Researcher: The target is a type II toxin-antitoxin system RelE/ParE family toxin from Actinomycetota.

Target sequence: MVEIESWIVEYYEGRDTFSSFESWMDSLSDVKFAALSAAIELVLVPNGLKLIGTPWLKHVEKGIFEFRIKYSAADIKAMYANLEINSPMPPAKILIRLFIHFHGSKIILLLNGYDKARNDKPKRQQMEIKLARLRLQRWRAGNKF

Starting minibinder: SEEERREYNRRFIATLKELLAQFYAAPAAGGDGRAERRRVNEQIKALFSDKREYEREVRAAEQ

Modelled complex:
Amino acid sequence: MVEIESWIVEYYEGRDTFSSFESWMDSLSDVKFAALSAAIELVLVPNGLKLIGTPWLKHVEKGIFEFRIKYSAADIKAMYANLEINSPMPPAKILIRLFIHFHGSKIILLLNGYDKARNDKPKRQQMEIKLARLRLQRWRAGNKF
Amino acid sequence: SEEERREYNRRFIATLKELLAQFYAAPAAGGDGRAERRRVNEQIKALFSDKREYEREVRAAEQ
């Protein structure tokens, strides 16, 4: 019997000098927010660690993965939502990266994200990785499990 | 129960798929569709908020 994985999504909510994950999501354009929503709930949650070895998920360092959203809205709908697509919208330029942690085979913790289409400097990605590392450390320190 | 959680998730995904279909159909409605896309995204945000609340309740009940 094959069971579909059912991961619980949790946002990092600790205070620091950077935007919370939720605030960052809310700052995205409507097209990017829709793509992010589709990617999280139709790709990441159902598949989890099974995405290792695919273009969706890259190991960054111990405990941290990069979830990579590079698909237009049409591609996501065609691949995963099984929706008929008849959209006059122009092609979307989506290059979104989320840094995430898988905890206890049950929780996907969303640490931080950034929109590489707006800022693709290598130094920015390294800064976001450092932020993910710090947030994971803090989340673990506050986690009584 | 695990079955109740699976049923919730099935309904959640069905609703999300419907909202995404509405999102991508908005420009075909004879305008640029921006206001309708924003309205649909607010519904998606509400759906996510409801799911986070549900998951918190489930975890609390399992303690």

Modeller: All structures and binding effects here are computed predictions, not experimental measurements.

Researcher: The first step is Y24→F + A29→R + R59→I. In binder helix 1, Y24 makes a backbone hydrogen bond to target S87 and A29 has no steady partner. In helix 2, R59 forms a salt bridge with target E10. What happens?

Modeller: The combination is superior by the score and becomes the working design. F24 lies against target A73 and A74, I59 meets target I8, and R29 finds no lasting contact. Nonpolar packing may outweigh the lost polar bonds, though no mutation can be credited individually.

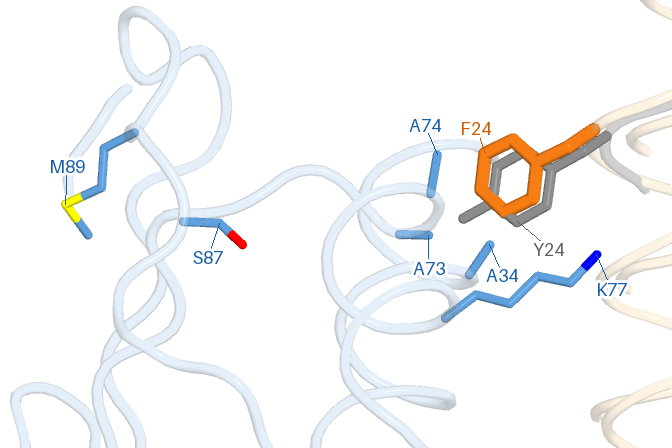
Y24→F near target A73, A74 and S87, with the old side chain gray, the new one orange and target residues blue. Dashes in these pictures mark polar contacts in a single prediction; only those that persist from model to model count as bonds in the text.

Researcher: What about F23→R? This helix 1 ring rests on target D30, V31 and A34.

Modeller: It is predicted to diminish binding sharply, and no reliable complex emerges. Arginine could in principle pair with D30, but the valine and alanine probably need a nonpolar face over them.

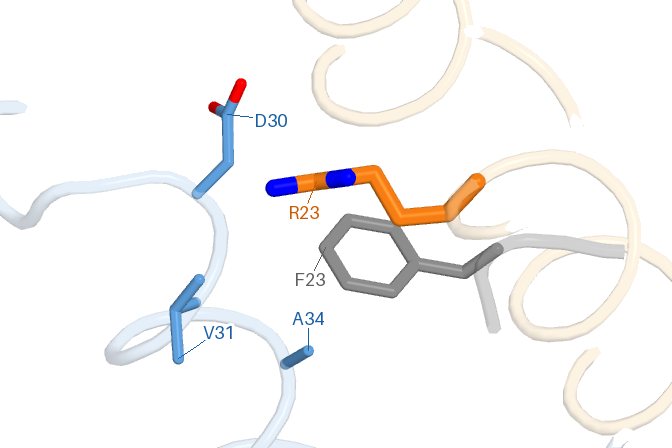
F23→R beside target D30, V31 and A34.

Researcher: And F12→K, where the helix 1 phenylalanine lies against target E41?

Modeller: Far inferior by the score, with the binder's placement uncertain. A nearby glutamate does not guarantee a useful salt bridge. The ring may be covering E41's carbon chain or supporting the binder's own fold.

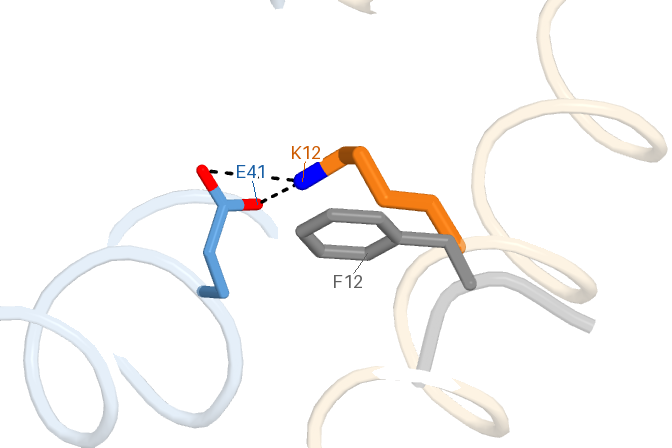
F12→K next to target E41.

Researcher: K45 in binder helix 2 touches target F33. How does K45→M fare?

Modeller: Predicted binding drops steeply, and the pose is unresolved. Methionine keeps a long chain but gives up charge and hydrogen bonding, which probably matter near the target's acidic D26 and D30.

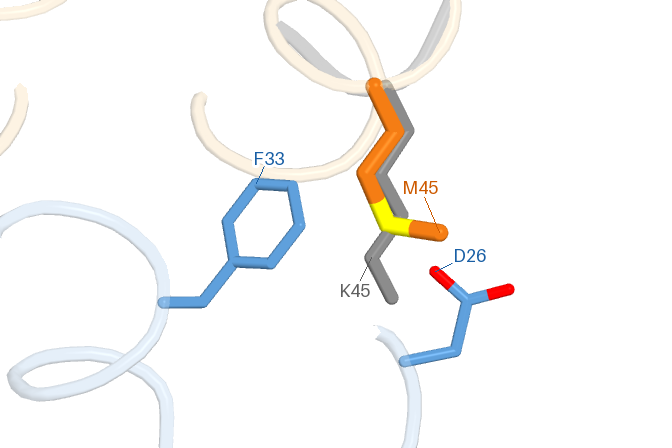
K45→M, laid onto the earlier design's pose, with target D26 and F33.

Researcher: Take R10→K + I59→H. R10 in helix 1 has no steady target contact, while I59 sits on target I8.

Modeller: The pair is much inferior by the score and yields no trustworthy pose. Histidine may suit I8 less well than isoleucine does, but its effect cannot be separated from that of R10→K.

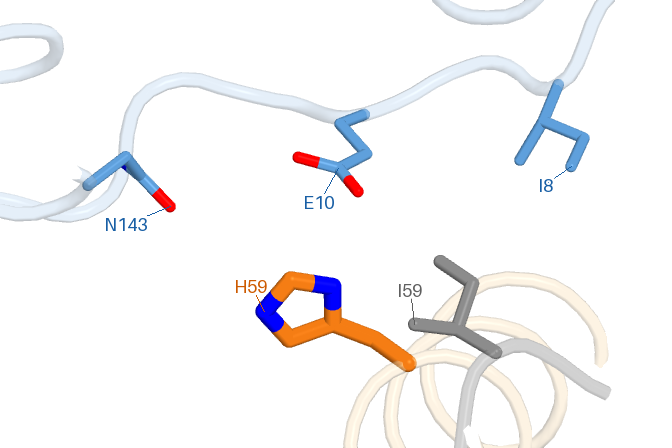
I59→H near target I8, E10 and N143.

Researcher: What does I44→S do? That helix 2 isoleucine also meets target F33.

Modeller: It is predicted to diminish binding greatly, leaving no dependable arrangement. Serine is small, polar and less favorable in helices, so it likely leaves the target's ring without its hydrophobic partner.

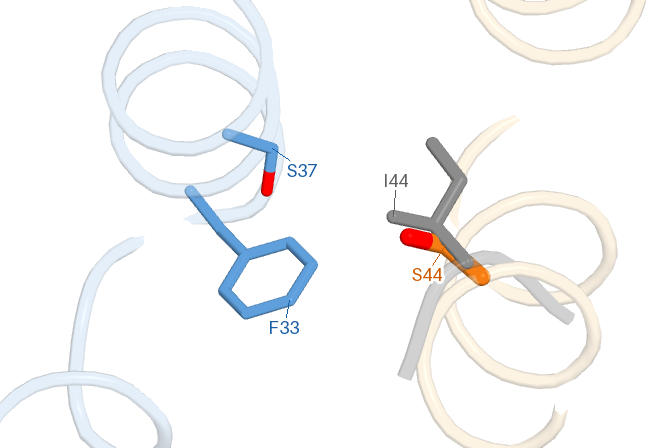
I44→S, placed on the earlier design's pose, beside target F33 and S37.

Researcher: Next is K17→R, in helix 1, where the lysine leans on target Y80.

Modeller: By the score it is far inferior, and the binder has no clear placement. The charge is unchanged, and the contacts don't explain so large a loss.

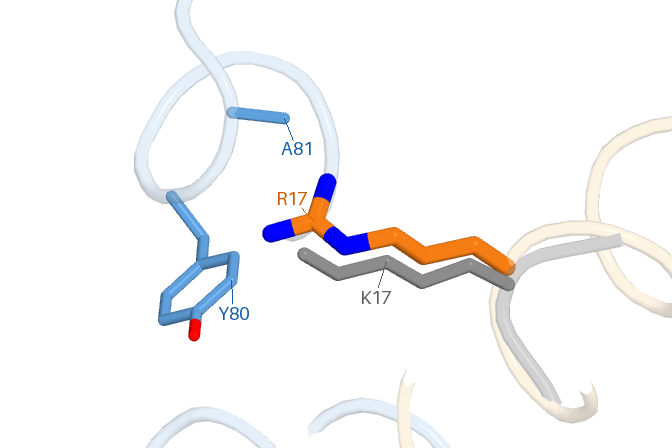
K17→R near target Y80 and A81.

Researcher: Consider R6→Q + K17→L + K51→I. Binder R6, in helix 1, has no stable partner, K17 touches target Y80, and K51 in helix 2 bridges to target E41.

Modeller: These are predicted to diminish binding severely, and no convincing complex forms. Three positive charges disappear opposite a largely acidic surface. Losing the E41 salt bridge is one plausible cause, though it isn't isolated.

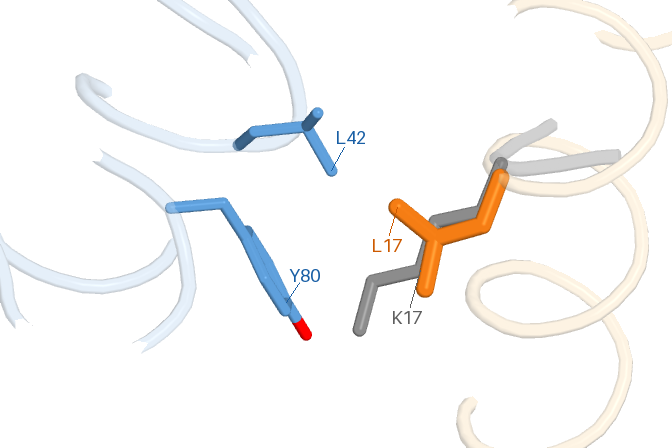
K17→L, overlaid on the earlier design's pose, with target L42 and Y80.

Researcher: How about R10→M + E55→R? Binder R10 lacks a steady contact, and E55 in helix 2 lies against target I8.

Modeller: The variant is far inferior by the score, with an uncertain pose. Arginine may be too long to fit beside the target's strand, or R10 may have a role its contacts don't reveal.

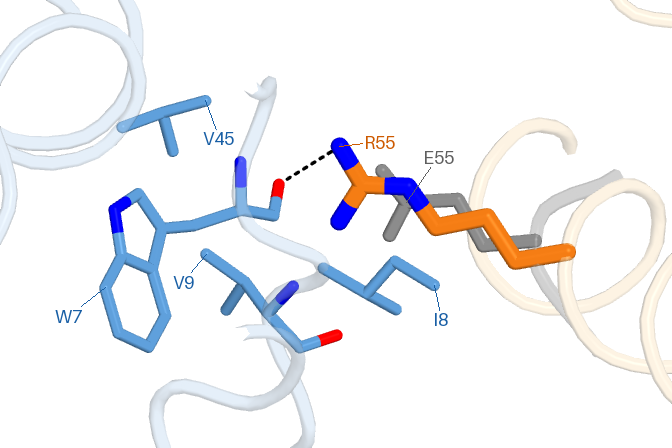
E55→R beside target W7, I8, V9 and V45.

Researcher: Now R5→Q + R10→Q + L16→A, all in helix 1. R5 touches target S6 and I8 and hydrogen bonds to the S6 backbone. R10 has no regular partner, and L16 contacts target E41 and L42.

Modeller: A large predicted loss of binding follows, and the docking is unreliable. Alanine probably leaves a gap where leucine met the target helix, but removing two arginines could contribute too.

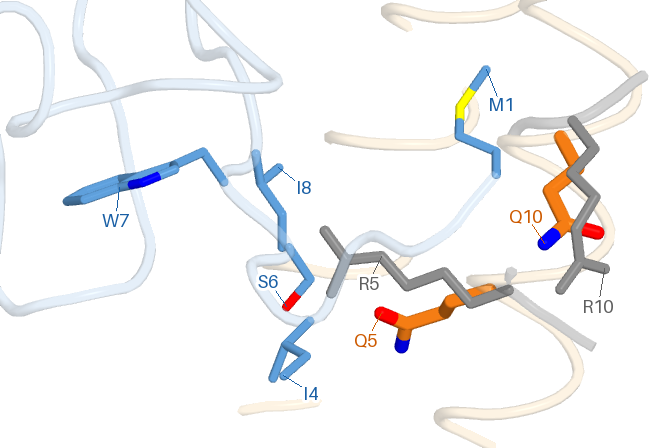
R5→Q and R10→Q with target M1, I4, S6, W7 and I8.

Researcher: What of K17→L + N41→W? Binder K17 meets target Y80. Binder N41, in helix 2, touches target F33 and hydrogen bonds to the backbone of target D30.

Modeller: Much inferior by the score, without a credible pose. Tryptophan may crowd a spot suited to a small polar group. K17→L has only appeared alongside other mutations, so its share is unknown.

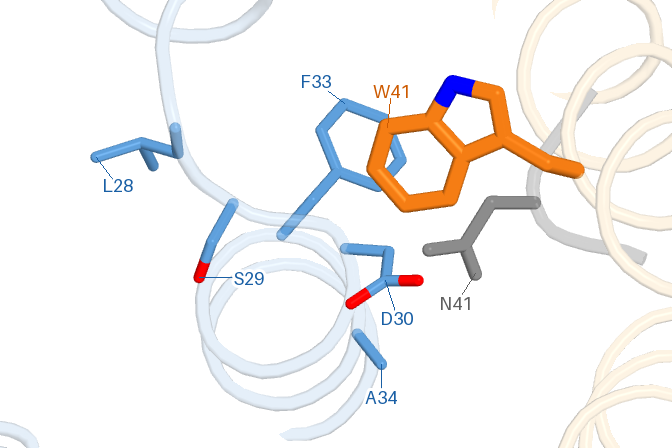
N41→W near target L28, S29, D30, F33 and A34.

Researcher: Suppose the mutation is K45→R, at the binder lysine lying against target F33.

Modeller: That is predicted to boost binding, and it joins the working design. R45 keeps the F33 contact, hydrogen bonds to the backbones of target D26 and L28, and forms a salt bridge with target D30. Binder N41 shifts from F33 to D30, while binder K17 and F24 gain target L42 and A34, respectively. Arginine's guanidinium can donate several hydrogen bonds at once, which likely explains why it beats lysine here and methionine does not.

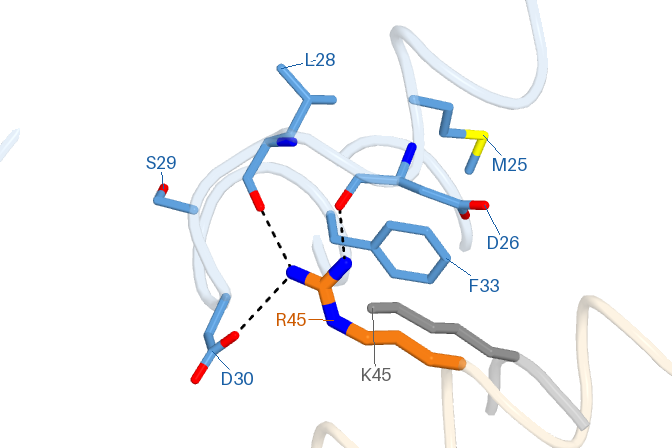
K45→R among target M25, D26, L28, S29, D30 and F33.

Researcher: Then R45→K + K51→L + E62→R, all in helix 2. R45 has the contacts you just described, K51 pairs with target E41, and E62 pairs with target K106.

Modeller: The result is far inferior by the score, and no pose can be trusted. The set undoes the arginine gain, removes the charge facing E41 and puts a positive residue near K106. Each could plausibly cost something.

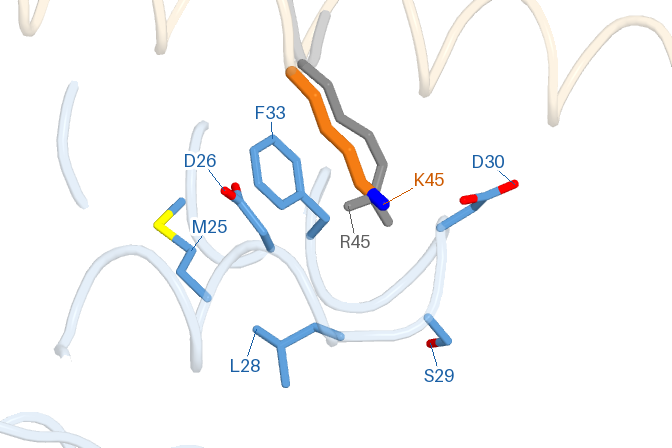
R45→K, laid onto the earlier design's pose, with target D26, L28, D30 and F33.

Researcher: Binder R5 now only grazes target S6 and I8. What does R5→H give?

Modeller: It is predicted to diminish binding markedly. H5 touches I8, and binder A28 gains target M89. However, binder F24 loses target A34, and binder F48 loses target F33 and I40. A change at the edge seems to loosen the central packing, though the contacts don't show how.

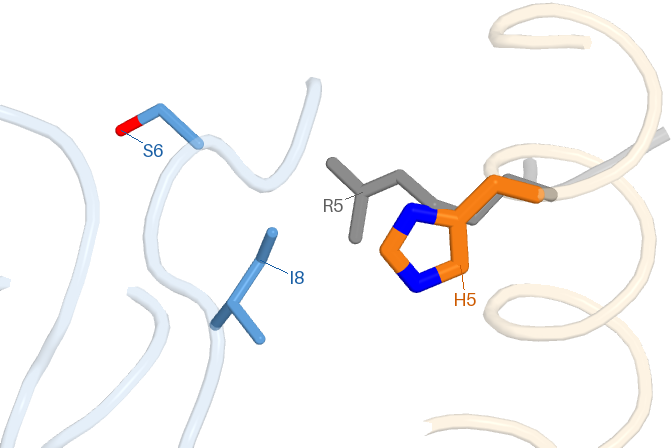
R5→H beside target S6 and I8.

Researcher: And L16→W + F23→N? Binder L16 rests against target E41, and F23 covers target D30, V31 and A34.

Modeller: The score puts this far below the working design, with no settled binding mode. Tryptophan may be too bulky, while asparagine, like arginine earlier, takes away the aromatic surface at binder position 23.

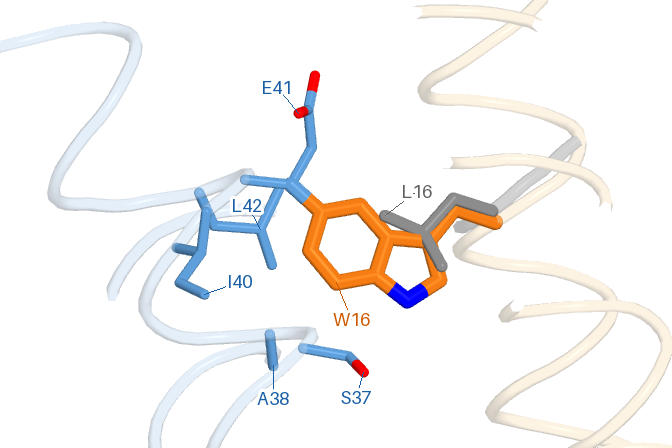
L16→W near target S37, A38, I40, E41 and L42.

Researcher: Take R5→K + E62→D. Binder R5 brushes target S6 and I8, and E62 has its salt bridge with target K106.

Modeller: Although both charges are preserved, the pair is far inferior by the score. D62 still reaches K106, but K5 has no steady contact and binder F48 loses target I40. That loss also accompanied R5→H, so R5 may help seat the binder, though D62 could share the responsibility.

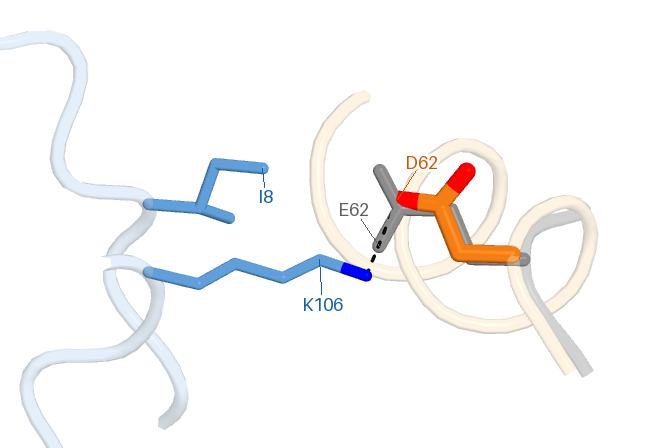
E62→D with target I8 and K106.

Researcher: What about P27→Y + E55→N? P27, in binder helix 1, currently has no steady contact. E55 touches target I8 and V9, hydrogen bonds to the V9 backbone, and sits close to target E41.

Modeller: Together they are predicted to boost binding greatly, and both enter the working design. Y27 lies across target V31, M89 and P90, and binder A28 also reaches M89. N55 keeps the I8 contact and the V9 hydrogen bond. Binder R37 takes over pairing with target D30 from R38 and R45. The tyrosine probably covers an underused hydrophobic patch, while asparagine removes repulsion with E41 without arginine's bulk. Their separate contributions are unknown.

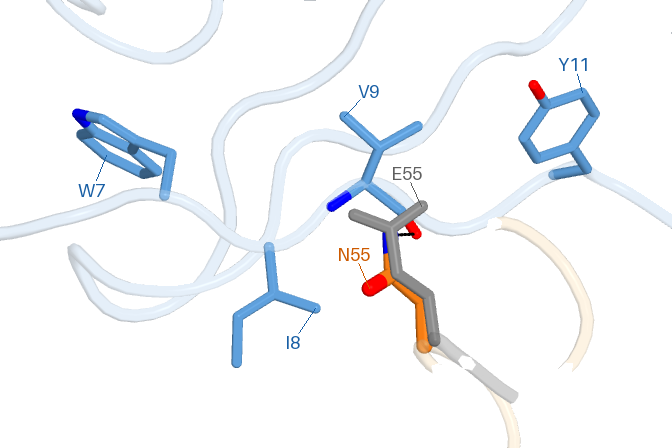
E55→N beside target W7, I8, V9 and Y11.

Researcher: How does F24→Y + R45→E fare? Binder F24 now nestles among target A34, I76, Y80 and L83. R45 touches target F33 and bonds to the backbones of target D26 and L28.

Modeller: It is far inferior by the score, and the complex is poorly defined. Glutamate cannot donate hydrogen bonds to backbone carbonyls and would face the acidic D26 and D30. The added hydroxyl might also hurt, although the starting design accommodated Y24.

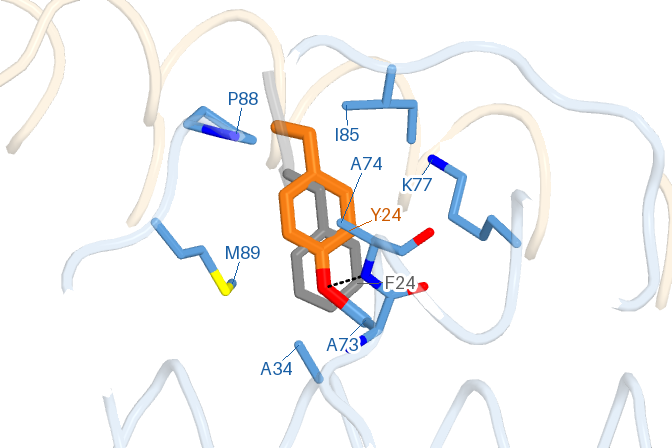
F24→Y near target A34, A73, A74, K77, I85, P88 and M89.

Researcher: Which design is best overall?

Modeller: The one carrying Y24→F + P27→Y + A29→R + K45→R + E55→N + R59→I. It is far superior to the start by the score, and its interface is predicted with confidence.

Final sequence: SEEERREYNRRFIATLKELLAQFFAAYARGGDGRAERRRVNEQIRALFSDKREYNREVIAAEQ

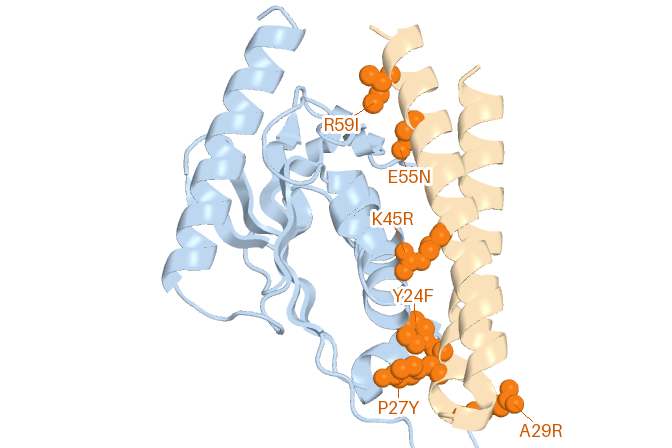
The whole final complex, with the target pale blue, the binder pale orange and side chains that differ from the start as orange spheres.

Researcher: So what does this target want from a binder?

Modeller: The predictions favor a hydrophobic core edged with well-placed polar groups. In binder helix 1, that means F12 and L16 against target E41, and L20, F23, F24 and Y27 over the surface running from target V31 and A34 to Y80 and M89. In helix 2, I44 covers target F33, and F48 spans target Y11, M25, F33 and I40, although F48 itself is never mutated.

Around that core, they favor arginine at binder position 45 for the target's D26 and L28 backbone, with binder R37, K51, R52 and R56 facing acidic residues and E62 facing target K106. A small neutral hydrogen-bonding residue at binder 55 and a nonpolar one at 59 appear to suit the target's I8 strand, though that evidence comes from combined mutations.

They argue against charged or small polar replacements in the core, and against losing the positive charge at binder 45. Even mild-looking swaps at binder R5 and K17 are best avoided, since both carry large predicted costs despite modest contacts.